The target is annotated as a peptidylprolyl isomerase from Tuberaceae, with the sequence: MSDRTSRVPIPPYELPLLPLTAKEIQNLTALINTRSGIAKVSDTLASAITALGNATLELYPDPEEENEEKDKAMADMEKLARELVDENKRALDMKEALESIVNAQREALRRGDEPQEYSEEQGLSGQYESILVAKKRRWDAMSNTEKYTNSPEYLDFRRSYWEARNPEVPLPHARTWFSSGTTDAQDEESDIEIAQERQSYRCPLTLRPFEDPVRSTVCPHAFEKEAIEDMIKRSPVNGVPCPTPGCAKMLTLRVLKKDSVLKRKVVRALALEKRRQQQREDESEDEEAEEEASEEEEAQPGPSSRRGKGRARLSGIKAEKGAKKFKRSGRPVAVSSEEEEDEEDDADAMDEEEG

The starting design is an 88-residue minibinder: NDVELRAFLILAKALLILYKANGGQPSPSPFRRLIDDIYDVFDDFLDDFDYDDLDDDFGDDDDFDQFLDFLKNGDFDDDFDDFFDRHR

The predicted pose of the binder on its target:
Amino acid sequence: MSDRTSRVPIPPYELPLLPLTAKEIQNLTALINTRSGIAKVSDTLASAITALGNATLELYPDPEEENEEKDKAMADMEKLARELVDENKRALDMKEALESIVNAQREALRRGDEPQEYSEEQGLSGQYESILVAKKRRWDAMSNTEKYTNSPEYLDFRRSYWEARNPEVPLPHARTWFSSGTTDAQDEESDIEIAQERQSYRCPLTLRPFEDPVRSTVCPHAFEKEAIEDMIKRSPVNGVPCPTPGCAKMLTLRVLKKDSVLKRKVVRALALEKRRQQQREDESEDEEAEEEASEEEEAQPGPSSRRGKGRARLSGIKAEKGAKKFKRSGRPVAVSSEEEEDEEDDADAMDEEEG
Amino acid sequence: NDVELRAFLILAKALLILYKANGGQPSPSPFRRLIDDIYDVFDDFLDDFDYDDLDDDFGDDDDFDQFLDFLKNGDFDDDFDDFFDRHR
Repeated sequence: MSDRTSRVPIPPYELPLLPLTAKEIQNLTALINTRSGIAKVSDTLASAITALGNATLELYPDPEEENEEKDKAMADMEKLARELVDENKRALDMKEALESIVNAQREALRRGDEPQEYSEEQGLSGQYESILVAKKRRWDAMSNTEKYTNSPEYLDFRRSYWEARNPEVPLPHARTWFSSGTTDAQDEESDIEIAQERQSYRCPLTLRPFEDPVRSTVCPHAFEKEAIEDMIKRSPVNGVPCPTPGCAKMLTLRVLKKDSVLKRKVVRALALEKRRQQQREDESEDEEAEEEASEEEEAQPGPSSRRGKGRARLSGIKAEKGAKKFKRSGRPVAVSSEEEEDEEDDADAMDEEEG
Repeated sequence: NDVELRAFLILAKALLILYKANGGQPSPSPFRRLIDDIYDVFDDFLDDFDYDDLDDDFGDDDDFDQFLDFLKNGDFDDDFDDFFDRHR
């Protein structure tokens, strides 16, 4: 690594005297607080988990679709979300280890400890690595429930992950997400009803579906950006009490954060409603379309029994032969032998490698 | 930077998984949206990134290794579509 980058030659490392001087402590503190790598990395990882959740939310255009490849992809996405949480923990542990070192140096300086030279293992580098090893050991000893249900980003991922196949169904309680034993699964299922309040897809101020939602960081409420920002700007103190009944938190422009997850959920909910309307129309036509598809297959015996439309975008599947009309609802044909004749509804899927 | 590299590889893996799960057809909206999110999340990292650091043990899947080689050698946006067309 260091040999591959254009770096300034560094003289031989000299072990610093400990405790550090006040100036050295000040410089190290400034590095920790302004080091774009660690602080930005944690924010970057939180954003990455959010991006992954958005992708899983849209993996199933039809939540009732039976697709084993997409089911595997969902499981792999959940593993990847956990790996991102692990990396975020590592980044936070690095920051905390450095802060712990600075605090210990500050205390030693306050006590008036005389400067001494220490070996690398006993000095700052060794102390840093020792703290990191201890933090990693503690993390590795935690159960999946302990590790991941305390991560707000993972909780948001799980909401999207669940909603992808289960729109309008409440997310089960977090204790059930990692249950692998048979210990009392029925008691745990009765806990599933613990209400997470269903997020409304309509802004309480405009009464319309969200277009650009923002969420408060001081309470769990979301509003249309233009509506709440207008209220705040018209306030003589540039802040308003949260408009939600029963909430008294003061909202200013600084505590509002764009809620891209809610925005995507609203878009998806509207698209699902439009799709249900289209399915009702298609069901009125499917009785004719199934006959037509069968006749069309017979009527084209020559060069190609089909043209590679929709489902036939499976490159190289020229032999979608008397693959019968494929009742294309994803149901009785169950793709494999009869292709679902629900037909204009071909299931395009994005491929992704498992971790 | 080590953590950022792993996070980028995790999202690249997610992208390949989504591509395969959609039958080798990149859906324009969800697939493109993840690509855009990757660019947004890793903008500063990608500017300074040395792709030669990707040759470690990040998986045994030949498709993923080919995907990583593709990232080393291509325009991320245009070459993505070409890569996935070839690996249907």

The site is a helical surface of the target, where alanines and larger nonpolar residues such as L45, M77, L80 and L84 lie among charged side chains. Helix 1 of the starting binder covers much of this surface, and its R6 forms a salt bridge with target E87. On helix 2, binder R33 and D37 pair with target E58 and R264, respectively. All structures and binding outcomes described here are computational predictions, with no experimental measurement behind them. Each mutant is made from, and compared with, the best design so far, called the parent.

The swap Q25N, in a binder loop, leaves predicted affinity essentially unchanged. Neither glutamine nor the shorter asparagine keeps a lasting hold on the target. The binder settles differently, its D37 gaining a hydrogen bond to target N54 while its A7 loses contact with target L45. The starting design remains the parent.

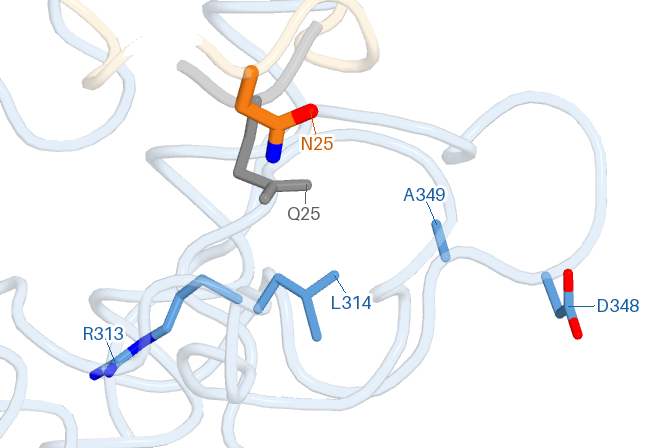
Q25N, with the old side chain in gray, the new one in orange, and target R313, L314, D348 and A349 in blue. Here and below, any dashes link polar atoms that lie close in one sampled model; the text follows the consensus of the predictions, so the two can differ.

With N22M, in helix 1, predicted affinity is again about the same. The asparagine only grazes target L59 and K70, and after the binder moves, the methionine only grazes target E58. The longer nonpolar side chain apparently finds little to bury itself against here, and the swap is not kept.

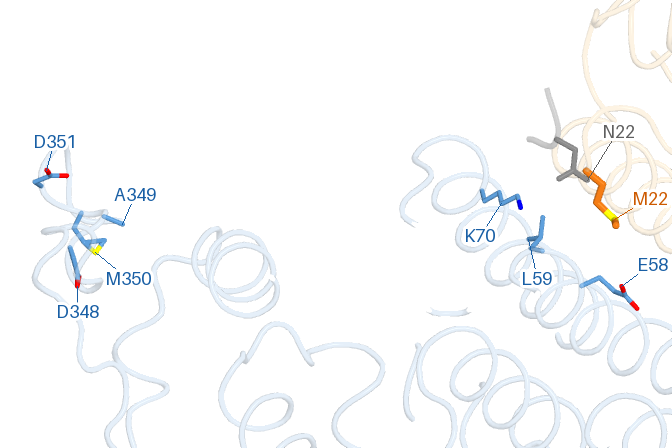
N22M, shown with target residues including E58, L59 and K70.

Y19W, also in helix 1, makes no appreciable difference to predicted affinity. Neither aromatic ring engages the target consistently. The binder repositions, and its A7, I17 and L18 lose their respective contacts with target L45, M77 and L59. The contacts do not explain why these losses cost so little. Y19 stays.

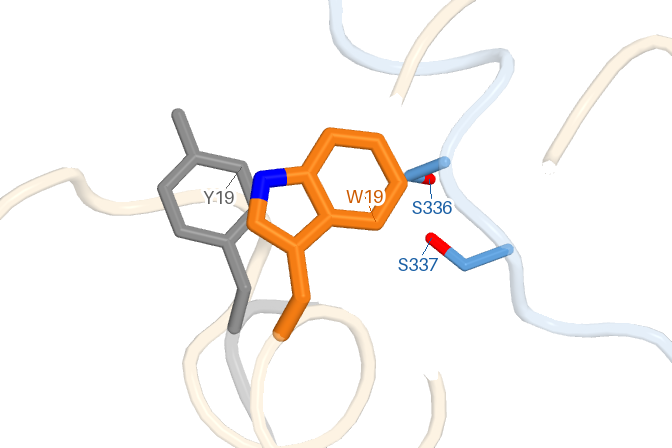
Y19W with target S336 and S337, the old binder superimposed on the new pose.

The helix 1 mutant L11M has much higher predicted affinity. Leucine rests against target A48 alone, whereas methionine reaches both A48 and L52. Its longer, unbranched side chain probably extends past the small alanine to nonpolar surface that leucine misses. As the binder adjusts, its D44 meets target K40 and its L18 parts from target L59, so the gain may not be entirely local. This mutant becomes the parent.

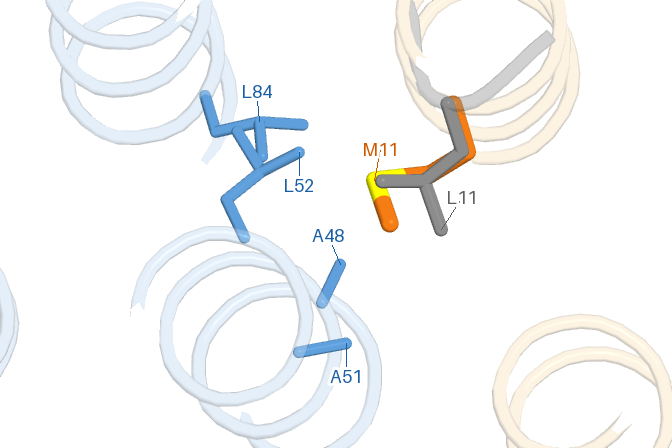
L11M among target A48, A51, L52 and L84.

F49I, in a binder loop, lowers predicted affinity. Neither side chain has a persistent partner on the target, so the contacts offer no explanation. The phenylalanine may help support the binder's own fold, and it is retained.

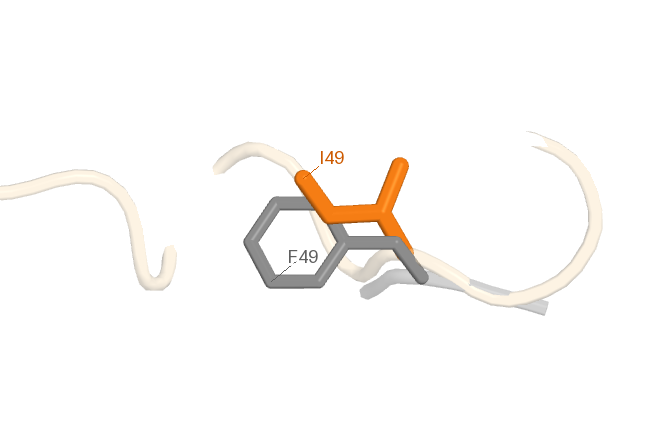
F49I, with no target residue near enough to be drawn.

For V41N, in binder helix 2, predicted affinity is much lower. The valine lies against target T44 and S47, but the mutant cannot be placed reliably on the target, so its contacts are unknown. A plausible reading is that this spot suits a compact nonpolar group, while an amide would shed water without finding good hydrogen bonds in return. The parent stands.

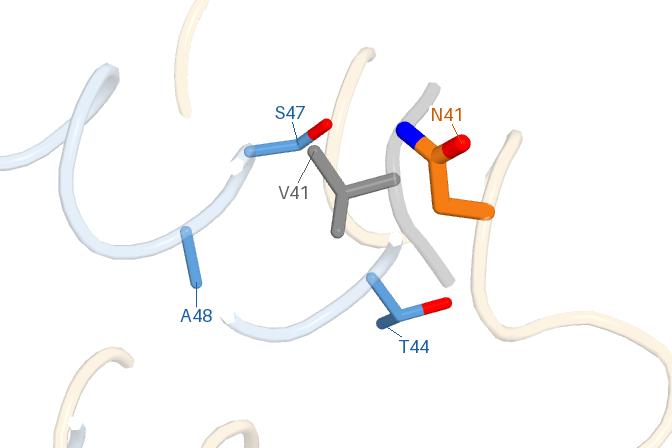
Binder V41N with target T44, S47 and A48, the mutant superimposed on the parent's pose.

The neighboring swap F42I also gives much lower predicted affinity. Phenylalanine reaches target T44, while isoleucine makes no sustained contact. The binder rearranges: its L34 and D37 leave target A51, its L18 and L34 meet target A55, and its V3 trades target V41 for R90. The large ring seems to help seat helix 2 in a way that a shorter, branched side chain cannot, despite being hydrophobic too. F42 is kept.

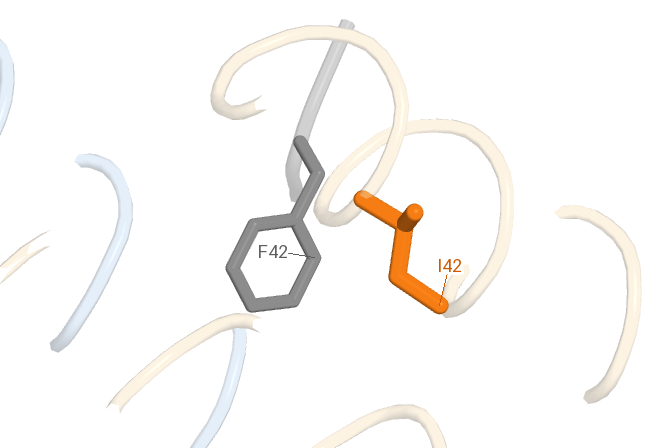
F42I, with the old binder overlaid on the new pose and no target residue close enough to show.

Predicted affinity is higher with L18Y, in helix 1. The parent's leucine contacts target M77, whereas tyrosine lies against target E58 and L59, probably because its longer, flat side chain can span their aliphatic portions. Nearby, binder M11 adds target A51, and binder L34 moves from A51 to target A55 and E58. Binder A14 and D37 lose their respective contacts with target M77 and A51. Y18 is carried forward with M11 in the new parent.

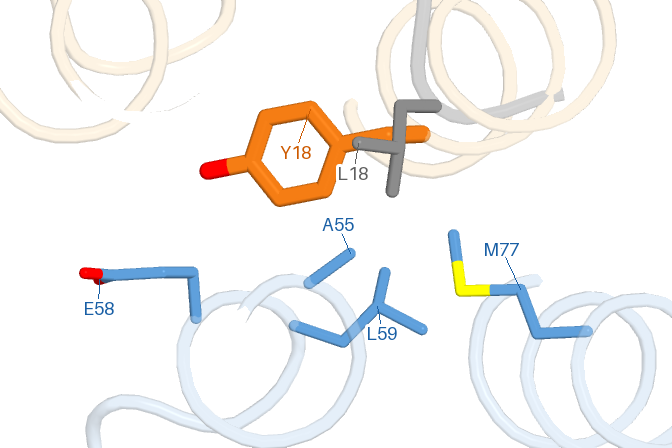
L18Y alongside target A55, E58, L59 and M77.

N22L leaves predicted affinity level with that of the parent. Asparagine brushes target L59 and K70, and leucine brushes only L59. Several contacts are exchanged elsewhere; for example, binder Y18 gains a hydrogen bond to the backbone of target A55 but comes away from target E58. As with methionine, extra nonpolar surface seems to add little at this peripheral position, and N22 remains.

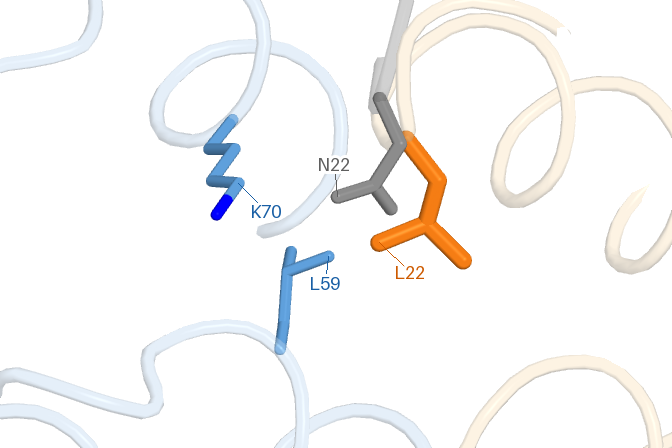
N22L with target L59 and K70.

D37Y, in helix 2, lowers predicted affinity sharply. The aspartate forms a salt bridge with target R264, which tyrosine gives up to lie against target S47 and A51. The binder moves, its Y18 gaining target M77 and its V41 losing target A48. The new ring contacts apparently cannot replace the charge pair, and the added bulk may also displace the helix. The swap is dropped.

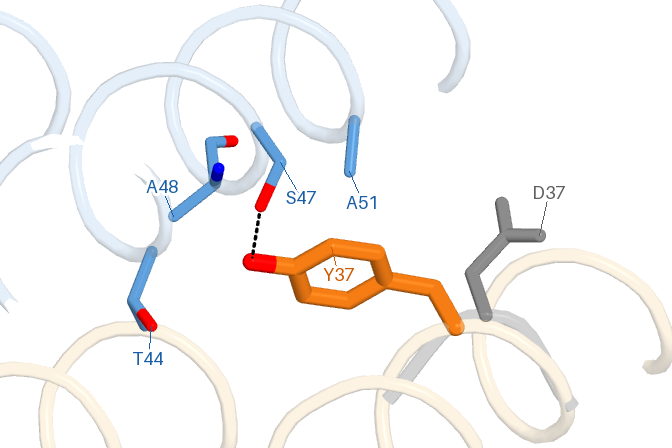
D37Y with target T44, S47, A48 and A51, the old binder overlaid on the new pose.

The helix 1 swap A7T yields much lower predicted affinity. Alanine only skims target L45 and L84, while threonine presses against both; the binder changes position, and its V3 loses target L45. Closer contact need not be favorable: a branched, partly polar side chain may crowd this nonpolar gap, and threonine also suits helices less well than alanine. The parent keeps A7.

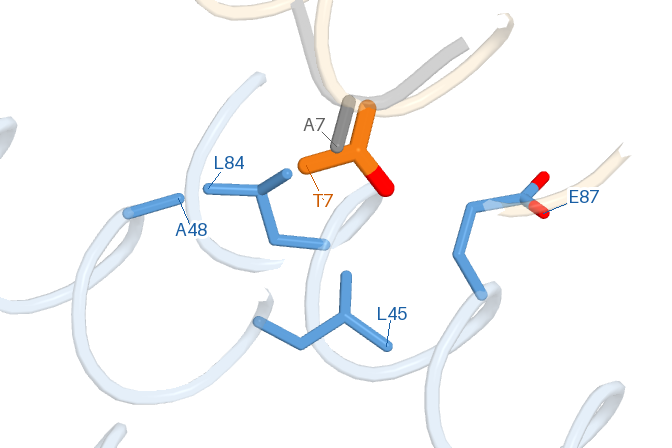
A7T among target L45, A48, L84 and E87.

With A21N, farther along helix 1, predicted affinity is far lower than the parent's. The alanine sits against target K70. No dependable arrangement of the complex emerges for the mutant, so any explanation is tentative, but the larger, polar asparagine may fit poorly or weaken the helix. A21 is retained.

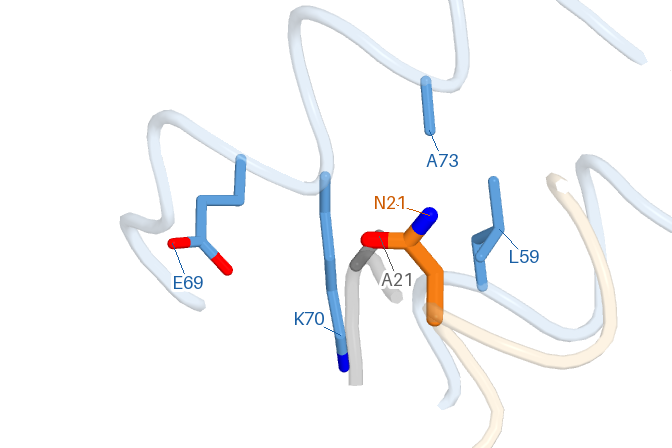
A21N with target L59, E69, K70 and A73.

A mutant combining N1M, F45L and D57E has higher predicted affinity. At the binder's N terminus, asparagine lightly touches target V41, whereas methionine makes a backbone hydrogen bond to target R90. Binder positions 45, in helix 2, and 57, in helix 3, have no stable contact with the target before or after. Binder D37 also gains a hydrogen bond to target N54. The new bonds may contribute, but no swap is tested alone, so none can take the credit. All three pass into the new parent.

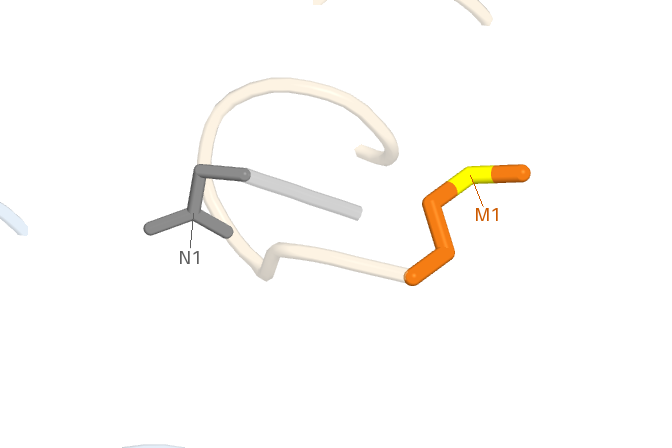
N1M, with the old binder superimposed on the new pose and no target residue within drawing range.

V3I, early in helix 1, has little effect on predicted affinity. Valine already contacts target V41, L45, E87 and A91, and isoleucine keeps these while adding target R90. The extra carbon appears to be accommodated without benefit, so the parent is unchanged.

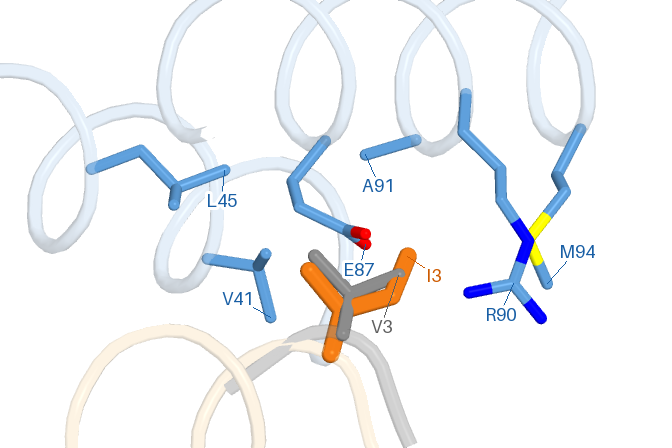
V3I among target V41, L45, E87, R90, A91 and M94.

Together, R6K, M11A and L34Y make predicted affinity much lower. Lysine preserves the salt bridge from binder position 6 to target E87. Alanine at position 11 loses the methionine's contacts with target A48, A51 and L52. In helix 2, leucine 34 touches target N54, A55 and E58, but tyrosine lands on T44, S47 and A48 as the binder relocates, and binder R33 loses its salt bridge to target E58. A cost from shortening M11 would agree with the L11M result, although the swaps cannot be separated here. None is kept.

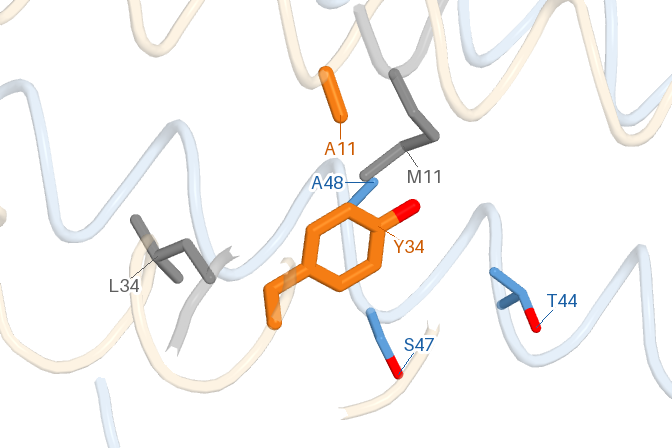
L34Y and M11A with target T44, S47 and A48, the old binder overlaid on the new pose.

The combination of V3I, A7G and L34F has about the same predicted affinity as the parent. Isoleucine 3 gains target R90 and loses target L45, while glycine 7, like alanine, makes only glancing contact with target L45 and L84. Phenylalanine 34 keeps target A55 but not N54 or E58. Binder Y18 also parts from target E58, and binder D37 loses its hydrogen bond to target N54. These contacts may be dispensable, or opposing effects may cancel. The swaps are not adopted.

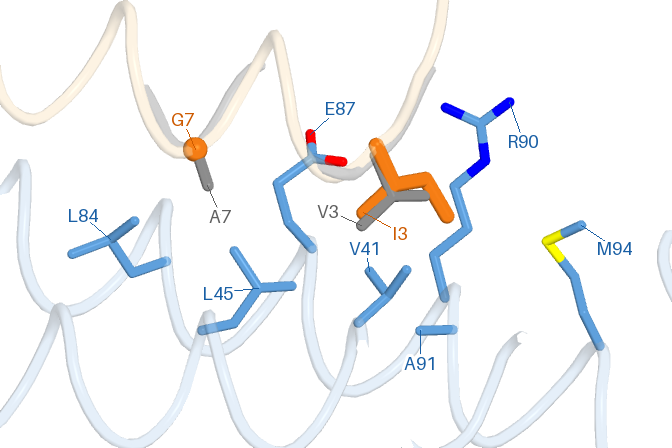
V3I and A7G with target V41, L45, L84, E87, R90, A91 and M94.

The best design overall carries N1M, L11M, L18Y, F45L and D57E. Its predicted affinity is much higher than that of the starting design, and its interface is modelled with confidence.

Its sequence is: MDVELRAFLIMAKALLIYYKANGGQPSPSPFRRLIDDIYDVFDDLLDDFDYDDLDDEFGDDDDFDQFLDFLKNGDFDDDFDDFFDRHR

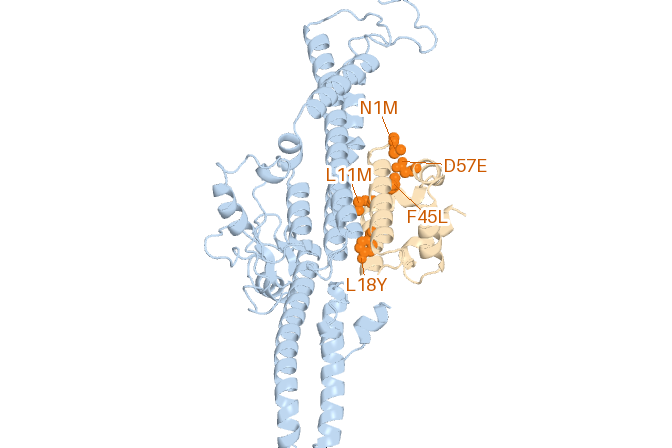
The whole final complex, with the target in pale blue, the binder in pale orange, and side chains that differ from the start as orange spheres.

Against this target, the predictions favor two helices with closely fitted nonpolar side chains, flanked by complementary charges. On binder helix 1, the clearest preferences are a long, flexible methionine at position 11, reaching target A48, A51 and L52, and a tyrosine at 18, against target E58 and L59. Binder position 3 accepts valine or isoleucine, and positions 7 and 21 appear best kept small. Binder I10 and I17 cover the target surface around L80 and M77, although neither is varied. On binder helix 2, the predictions favor a compact valine at 41 and an aromatic ring at 42, both against target T44 and A48, along with an aspartate at 37 facing target R264. Binder R6, R33 and D44 add salt bridges to target E87, E58 and K40, respectively, whose separate contributions are untested. N1M, F45L and D57E are supported only as a set.

The predictions disfavor threonine at binder position 7, asparagine at 21 or 41, tyrosine in place of the charge at 37, and the combination of R6K, M11A and L34Y. They also disfavor replacing binder F42 or F49 with isoleucine, even though F49 lies outside the interface. The swaps tried at binder positions 19, 22 and 25 offer little. Added size helps predicted affinity most where it reaches nearby nonpolar surface on the target without crowding a close approach or giving up a charge pair.